Interviewer: A tyrosine sits among the helices at this site on the phage tail assembly protein from Halomonas, and a nanobody is modelled against it.

The target sequence, possibly one domain of the protein, is: MAEILNLDDLNNVLKQFKFQGSVYDICEISLGDFIALTAEQKTMEAKSKAGGITEAELVESYRRNVMRMIPTITADVLDKMTMRQVKTLLDFINAAALEEQLDEDQAKK

The starting nanobody is: EVQLLESGGGLVQPGGSLRLSCAASGRSLSFFRLAWFRQAPGKERELVSEISLSGITKYADSVKGRFTISRDNSKNTLYLQMNSLKPEDTAVYYCNAAFGFNSGDLEYWGQGTLVTVSS

Folding the sequences together gives this model.
Amino acid sequence: MAEILNLDDLNNVLKQFKFQGSVYDICEISLGDFIALTAEQKTMEAKSKAGGITEAELVESYRRNVMRMIPTITADVLDKMTMRQVKTLLDFINAAALEEQLDEDQAKK
Amino acid sequence: EVQLLESGGGLVQPGGSLRLSCAASGRSLSFFRLAWFRQAPGKERELVSEISLSGITKYADSVKGRFTISRDNSKNTLYLQMNSLKPEDTAVYYCNAAFGFNSGDLEYWGQGTLVTVSS
Repeated sequence: MAEILNLDDLNNVLKQFKFQGSVYDICEISLGDFIALTAEQKTMEAKSKAGGITEAELVESYRRNVMRMIPTITADVLDKMTMRQVKTLLDFINAAALEEQLDEDQAKK
Repeated sequence: EVQLLESGGGLVQPGGSLRLSCAASGRSLSFFRLAWFRQAPGKERELVSEISLSGITKYADSVKGRFTISRDNSKNTLYLQMNSLKPEDTAVYYCNAAFGFNSGDLEYWGQGTLVTVSS
């Protein structure tokens, strides 16, 4: 009788945040999103070396990657955040993505 | 093109103070994580301090309480106030700016400024 691995037992929610009364999940990205992210990083690096990457391209890169990590947020909702809110969220997401104990570093209030 | 230029290094006696500056040109760094690294002779480059997009700071244990990192986005400049300097703080200090969620997205380094703490 073959063993069955149940991958659905693995929780992919790293952290949560509130915005405008709703709670959103920050999740591990899929393999497909990881591949796309890696290709985009190479493109941005090449553009930076050529001196052609714009501020708009940098901001759009963040917007795109936030949407990958927060599957329940819509672009309409994200685009309503202030710059201060966005910077705070990006810091929170970055800490969640980097370490196994990111909640202690970012969520301590 | 982005360029980071450090200044404020020099020779100082133990117990003295220096203020390092890192002026950025070519792009606003307000969406970049900013940091100071240092490299002493014969040693690997080490993180001294970092400041996040929203202003959260971190410090190496060896400098905590003595060094203060800050940023002024209106001047596109990163600072390091170094107080109570010790001979072991002698190093070349580097400004670093990083963009993205992974360390490999975009990263810029300054040329470095020498700090010597000696009698």

How do they meet?

Designer: Every structure and effect here is a prediction, with no binding measurements behind it. Numbering runs sequentially along each chain, without an antibody scheme. The tyrosine is the target's Y62, contacted by the binder's F31 in CDR1 and F99, G100 and F101 in CDR3. In CDR2, S52, L53 and S54 hydrogen-bond to the target's D91. Each round of binder swaps is compared with the reference, the best design so far.

Interviewer: The first round pairs F31->D with G100->L. What happens?

Designer: A large predicted loss. F31 lies against the target's V59, Y62, M83, K87 and L90, and G100's backbone bonds to Y62. Afterwards, no reliable binding arrangement emerges. A charge on that greasy surface or bulk replacing glycine could be responsible.

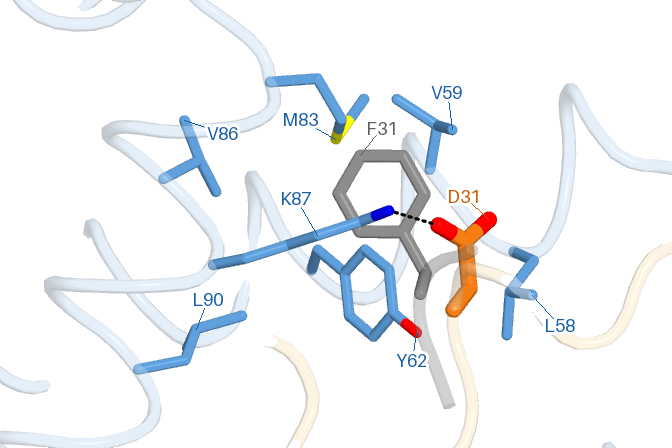
F31->D near the target's V59, Y62, M83 and L90, with the old side chain gray, the new one orange and target residues blue. In every panel, a dashed line is a polar contact in that particular model; the description keeps to bonds found in a majority of the models.

Interviewer: What about N102->S in CDR3?

Designer: It is predicted to be neutral. Asparagine has no lasting contact here. Serine makes a backbone hydrogen bond to the target's N94, but the reference stays.

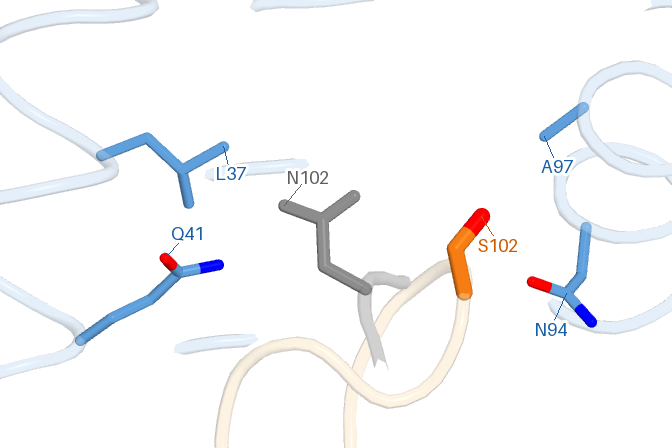
N102->S near the target's Q41, N94 and A97.

Interviewer: And G100->W?

Designer: That ranks lower. Tryptophan reaches the target's V66, L90 and I93, but the backbone bond to Y62 goes and the binder shifts. Its F99 leaves the target's S61, and its F101 leaves Y62 and L90. The ring seems to displace its neighbours.

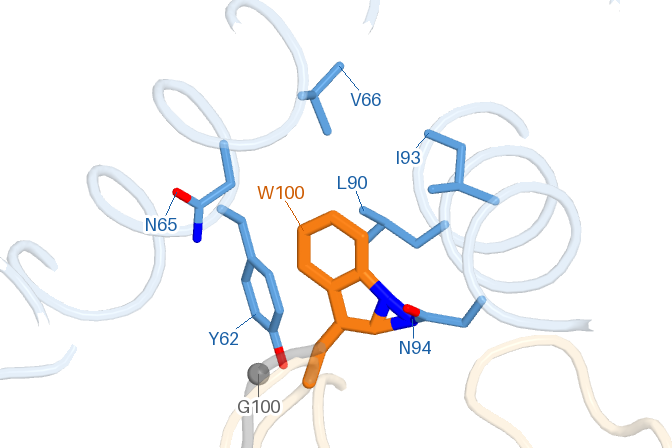
G100->W near the target's Y62, V66, L90 and I93.

Interviewer: How does F31->W fare?

Designer: It brings a predicted gain and becomes the reference. Tryptophan keeps phenylalanine's contacts, extends to the target's V86, and both touches and hydrogen-bonds to E55. The binder's S30 adds a backbone bond to the target's K87. A broader ring with an NH donor plausibly suits a hydrophobic patch with an acidic edge.

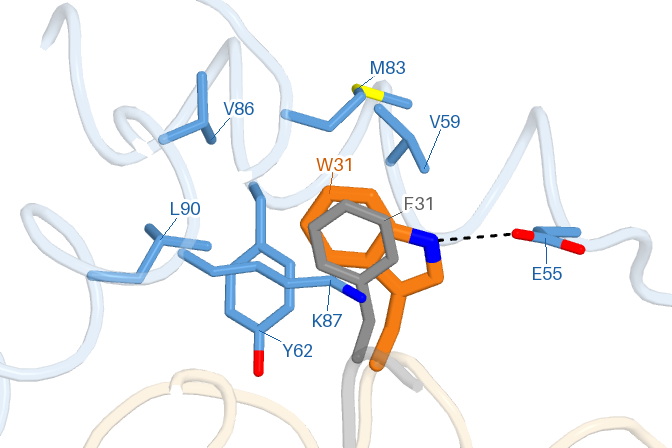
F31->W among the target's E55, Y62, V86 and K87.

Interviewer: What does N102->S do alongside W31?

Designer: It ranks about level. In this reference, asparagine has the backbone bond to the target's N94, while serine only grazes Q41. That bond appears to matter little, and N102 stays.

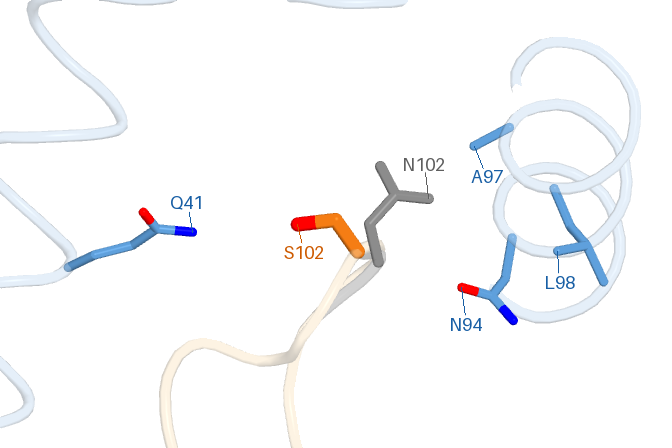
N102->S beside the target's Q41 and N94.

Interviewer: What comes of L53->Y in CDR2?

Designer: It is predicted to be strongly deleterious. Leucine rests against the target's Y62, K87 and L90. Tyrosine keeps the last two and the backbone bond to D91, but leans on D91 instead of Y62. The binder's F99 loses the target's M44 and S61, and G100 loses its bond to Y62. The ring may be too bulky for this space.

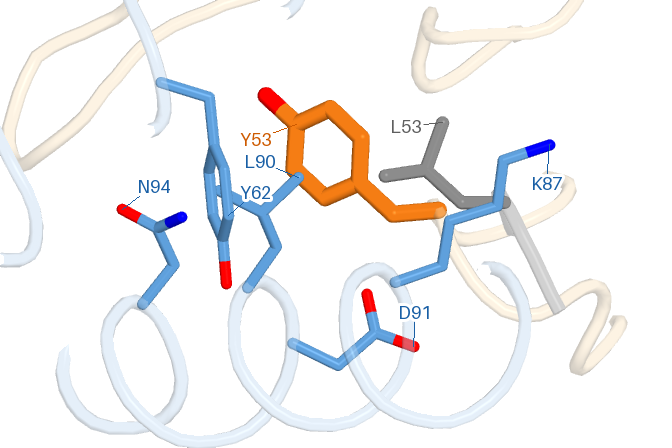
L53->Y near the target's Y62, K87, L90 and D91.

Interviewer: And R33->Y in CDR1?

Designer: No real change is predicted. Arginine's contact with the target's N94 gives way to a hydrogen bond from tyrosine to D91, and the binder's F101 also comes off N94. These may cancel out, and R33 remains.

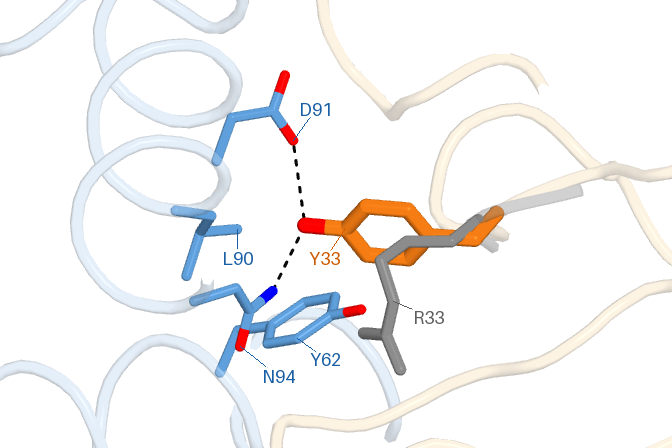
R33->Y near the target's D91 and N94.

Interviewer: Where does F101->L rank?

Designer: About even with the reference, which stands. Leucine still meets the target's Y62, N65, L90 and I93, giving up only N94. Hydrophobic bulk seems sufficient here, even without a ring.

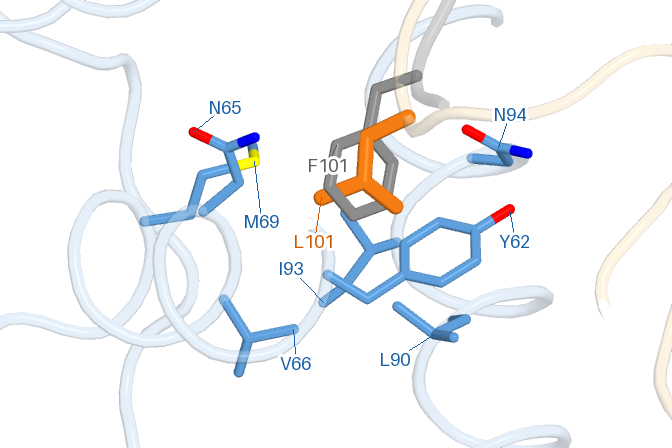
F101->L among the target's Y62, N65, L90 and I93.

Interviewer: What follows from R27->Q in CDR1?

Designer: It ranks higher and is carried forward. Arginine forms a salt bridge with the target's E55 in the starting design, but in the W31 reference it merely brushes I53 and L58. Glutamine settles against the target's I53, in a loop, and bonds to its backbone. Elsewhere, the binder's F101 gains contact with M69 and its Y108 with S48, while its L106 loosens from M44. A shorter, neutral donor may suit that loop better.

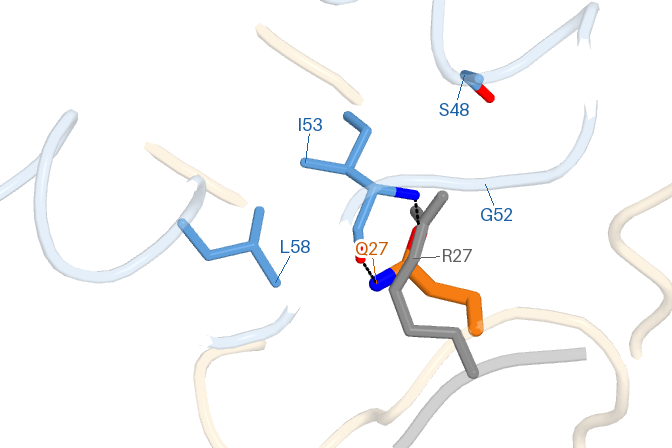
R27->Q beside the target's I53 and L58.

Interviewer: What about S52->K together with F99->L?

Designer: The pair gives a predicted loss. Lysine touches the target's D91 but lacks serine's hydrogen bond, despite the opposite charges. Leucine keeps the target's L58 and Y62 but loses M44 and S61. The binder's L53 also slips off Y62, and S54 off K87. Either swap could account for the drop.

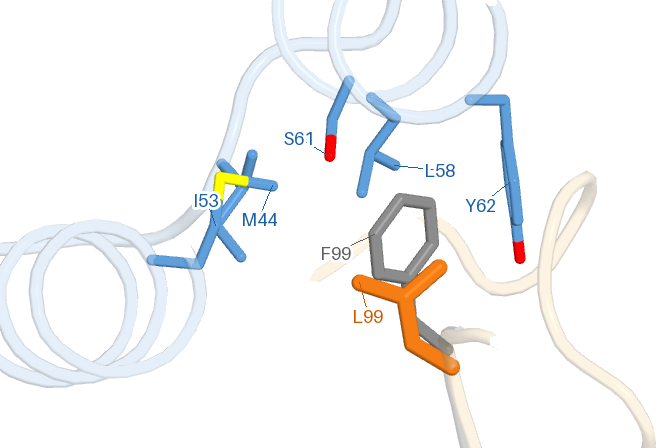
F99->L near the target's M44, L58, S61 and Y62.

Interviewer: And F99->D alone?

Designer: That is predicted to be deleterious. Aspartate retains only Y62 from phenylalanine's contacts. The binder's G100 and N102 gain backbone bonds to the target's N94, but its L53 leaves Y62 and its Y108 leaves S48. A short, charged side chain probably cannot cover the hydrophobic surface around the target's M44 and L58.

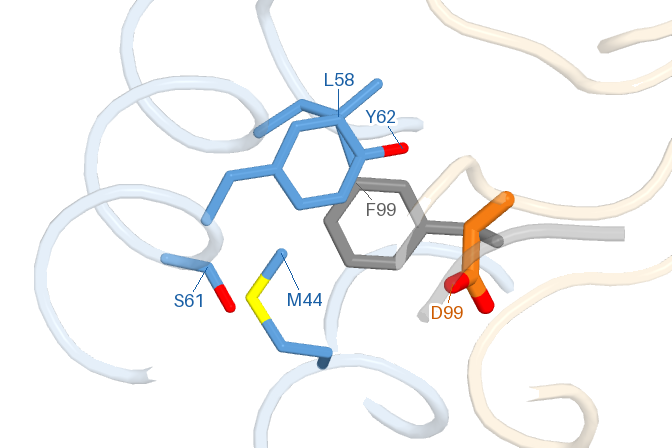
F99->D near the target's M44, L58 and Y62.

Interviewer: How do W31->K and R33->S do together?

Designer: They rank far lower. W31's broad contact and R33's contact with the target's N94 give way to a complex that cannot be placed with confidence. I suspect the missing tryptophan, but the swaps aren't separated.

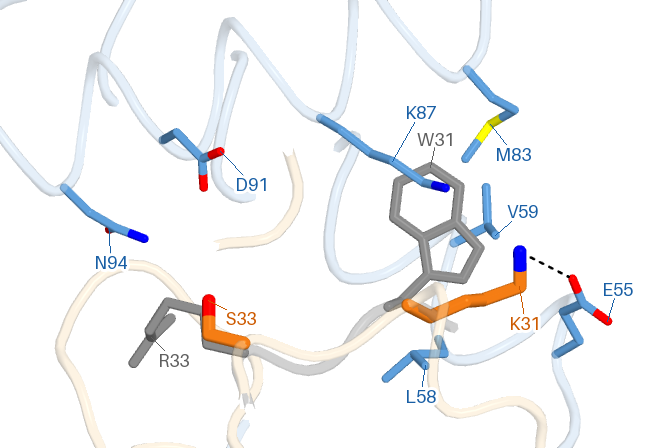
W31->K and R33->S near the target's E55, V59, M83 and N94.

Interviewer: And W31->V with F32->I?

Designer: The predicted loss is again large, with no dependable arrangement to inspect. In the reference, W31 spans its patch and F32 rests on the target's L58. Both replacements are hydrophobic, so size or shape may matter in at least one position.

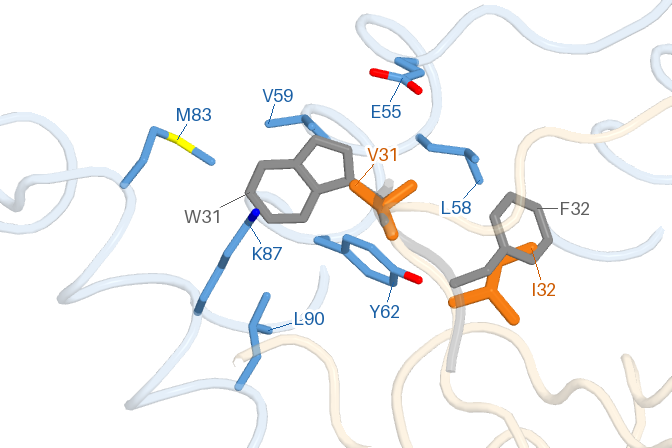
W31->V and F32->I near the target's L58, V59, Y62 and L90.

Interviewer: What is the outcome of S54->N plus G100->F?

Designer: That design ranks much lower. Asparagine keeps the backbone bond to the target's D91, but trades serine's side-chain bond there for one to T88. Phenylalanine reaches the target's L90, I93 and N94 without glycine's bond to Y62. The binder's L53 loses Y62, and its F101 loses I93. This resembles the crowding with G100->W, though S54->N may contribute.

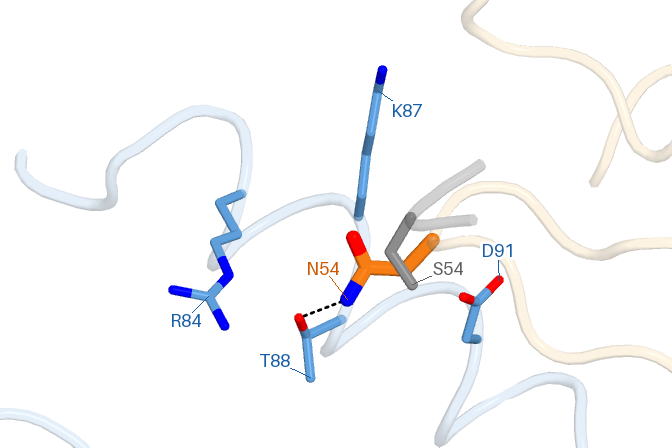
S54->N beside the target's K87, T88 and D91.

Interviewer: What about L53->D with L106->V?

Designer: Together they are predicted to be highly deleterious. Aspartate loses the target's Y62 and L90 and puts a negative charge near D91. The binder's W31 leaves L90, while S54 and G100 lose their backbone bonds to D91 and Y62. In CDR3, valine does contact the target's M44 and I53, which leucine only skims. Repulsion and lost packing at the binder's position 53 are plausible causes, though neither swap is isolated.

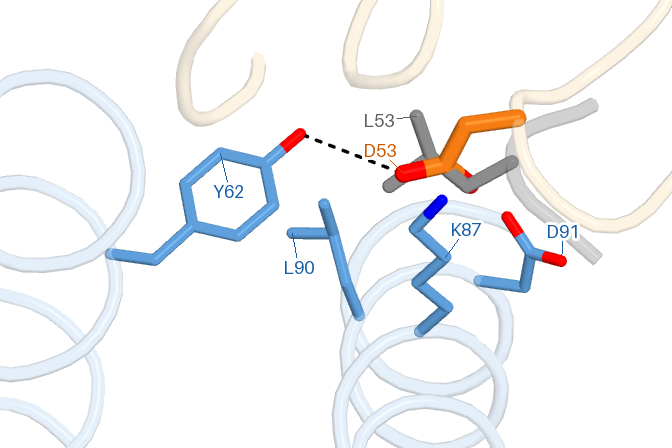
L53->D near the target's Y62, L90 and D91.

Interviewer: And F99->Y with L106->F?

Designer: A predicted gain, making this the new reference. Tyrosine keeps the target's M44, L58 and Y62, drops S61 and adds a hydrogen bond to L58's backbone. Phenylalanine lies against the target's M44, E45, S48 and I53, where leucine makes only glancing contact. The binder's S30 gains another bond to K87, while Y108 loses its bond to S48. Fuller coverage may explain the result, but the credit belongs to the pair.

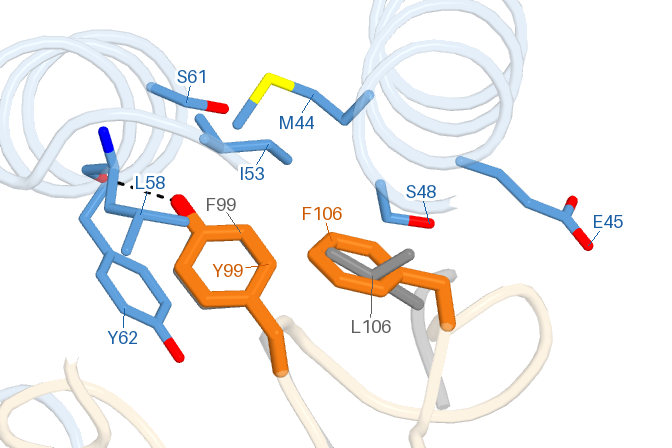
F99->Y and L106->F near the target's M44, S48, I53 and L58.

Interviewer: How does N102->R compare?

Designer: It is predicted to be neutral and is not kept. Asparagine just brushes the target's N94 and A97, and arginine does the same with L37 and N94. The binder's F101 picks up L37 and V66, without a clear benefit.

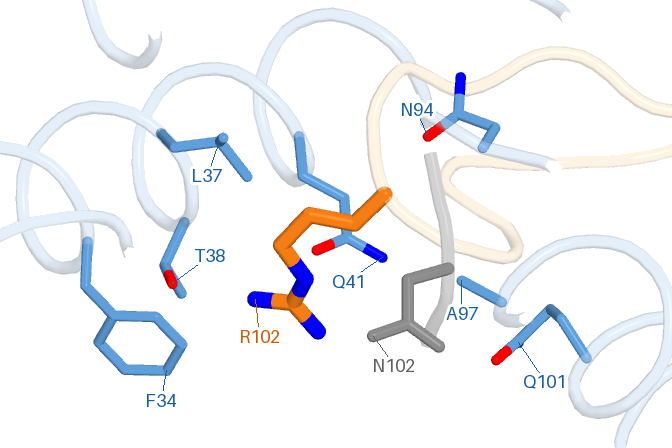
N102->R near the target's L37, N94 and A97.

Interviewer: Which design comes out best overall?

Designer: The one carrying R27->Q, F31->W, F99->Y and L106->F. It ranks far higher than the start, and its interface is predicted with confidence.

Its sequence is: EVQLLESGGGLVQPGGSLRLSCAASGQSLSWFRLAWFRQAPGKERELVSEISLSGITKYADSVKGRFTISRDNSKNTLYLQMNSLKPEDTAVYYCNAAYGFNSGDFEYWGQGTLVTVSS

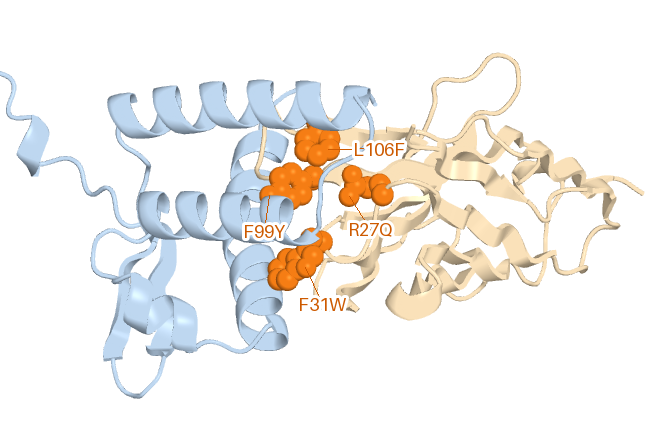
The final complex, with the target pale blue, the binder pale orange and side chains that differ from the start as orange spheres.

Interviewer: So what does this target want from a binder?

Designer: The predictions favor hydrophobic coverage around its Y62, edged with hydrogen bonds. On the binder, that means tryptophan at 31, reaching from the target's E55 to L90, and leucine at 53. They favor an aromatic ring at 99, with Y99 and F106 together covering the surface around the target's M44. Position 101 accepts phenylalanine or leucine.

For polar contacts, the best design uses glutamine at 27 against the target's loop backbone and serines at 52 and 54 against D91, though those serines are only changed in paired swaps. Position 102 tolerates serine or arginine, and 33 tolerates tyrosine.

The predictions argue against bulk in place of G100, tyrosine at 53 and aspartate at 99. With less certainty, since the evidence comes from pairs, they also disfavor small or charged residues at 31 and an acid at 53, close to the target's D91.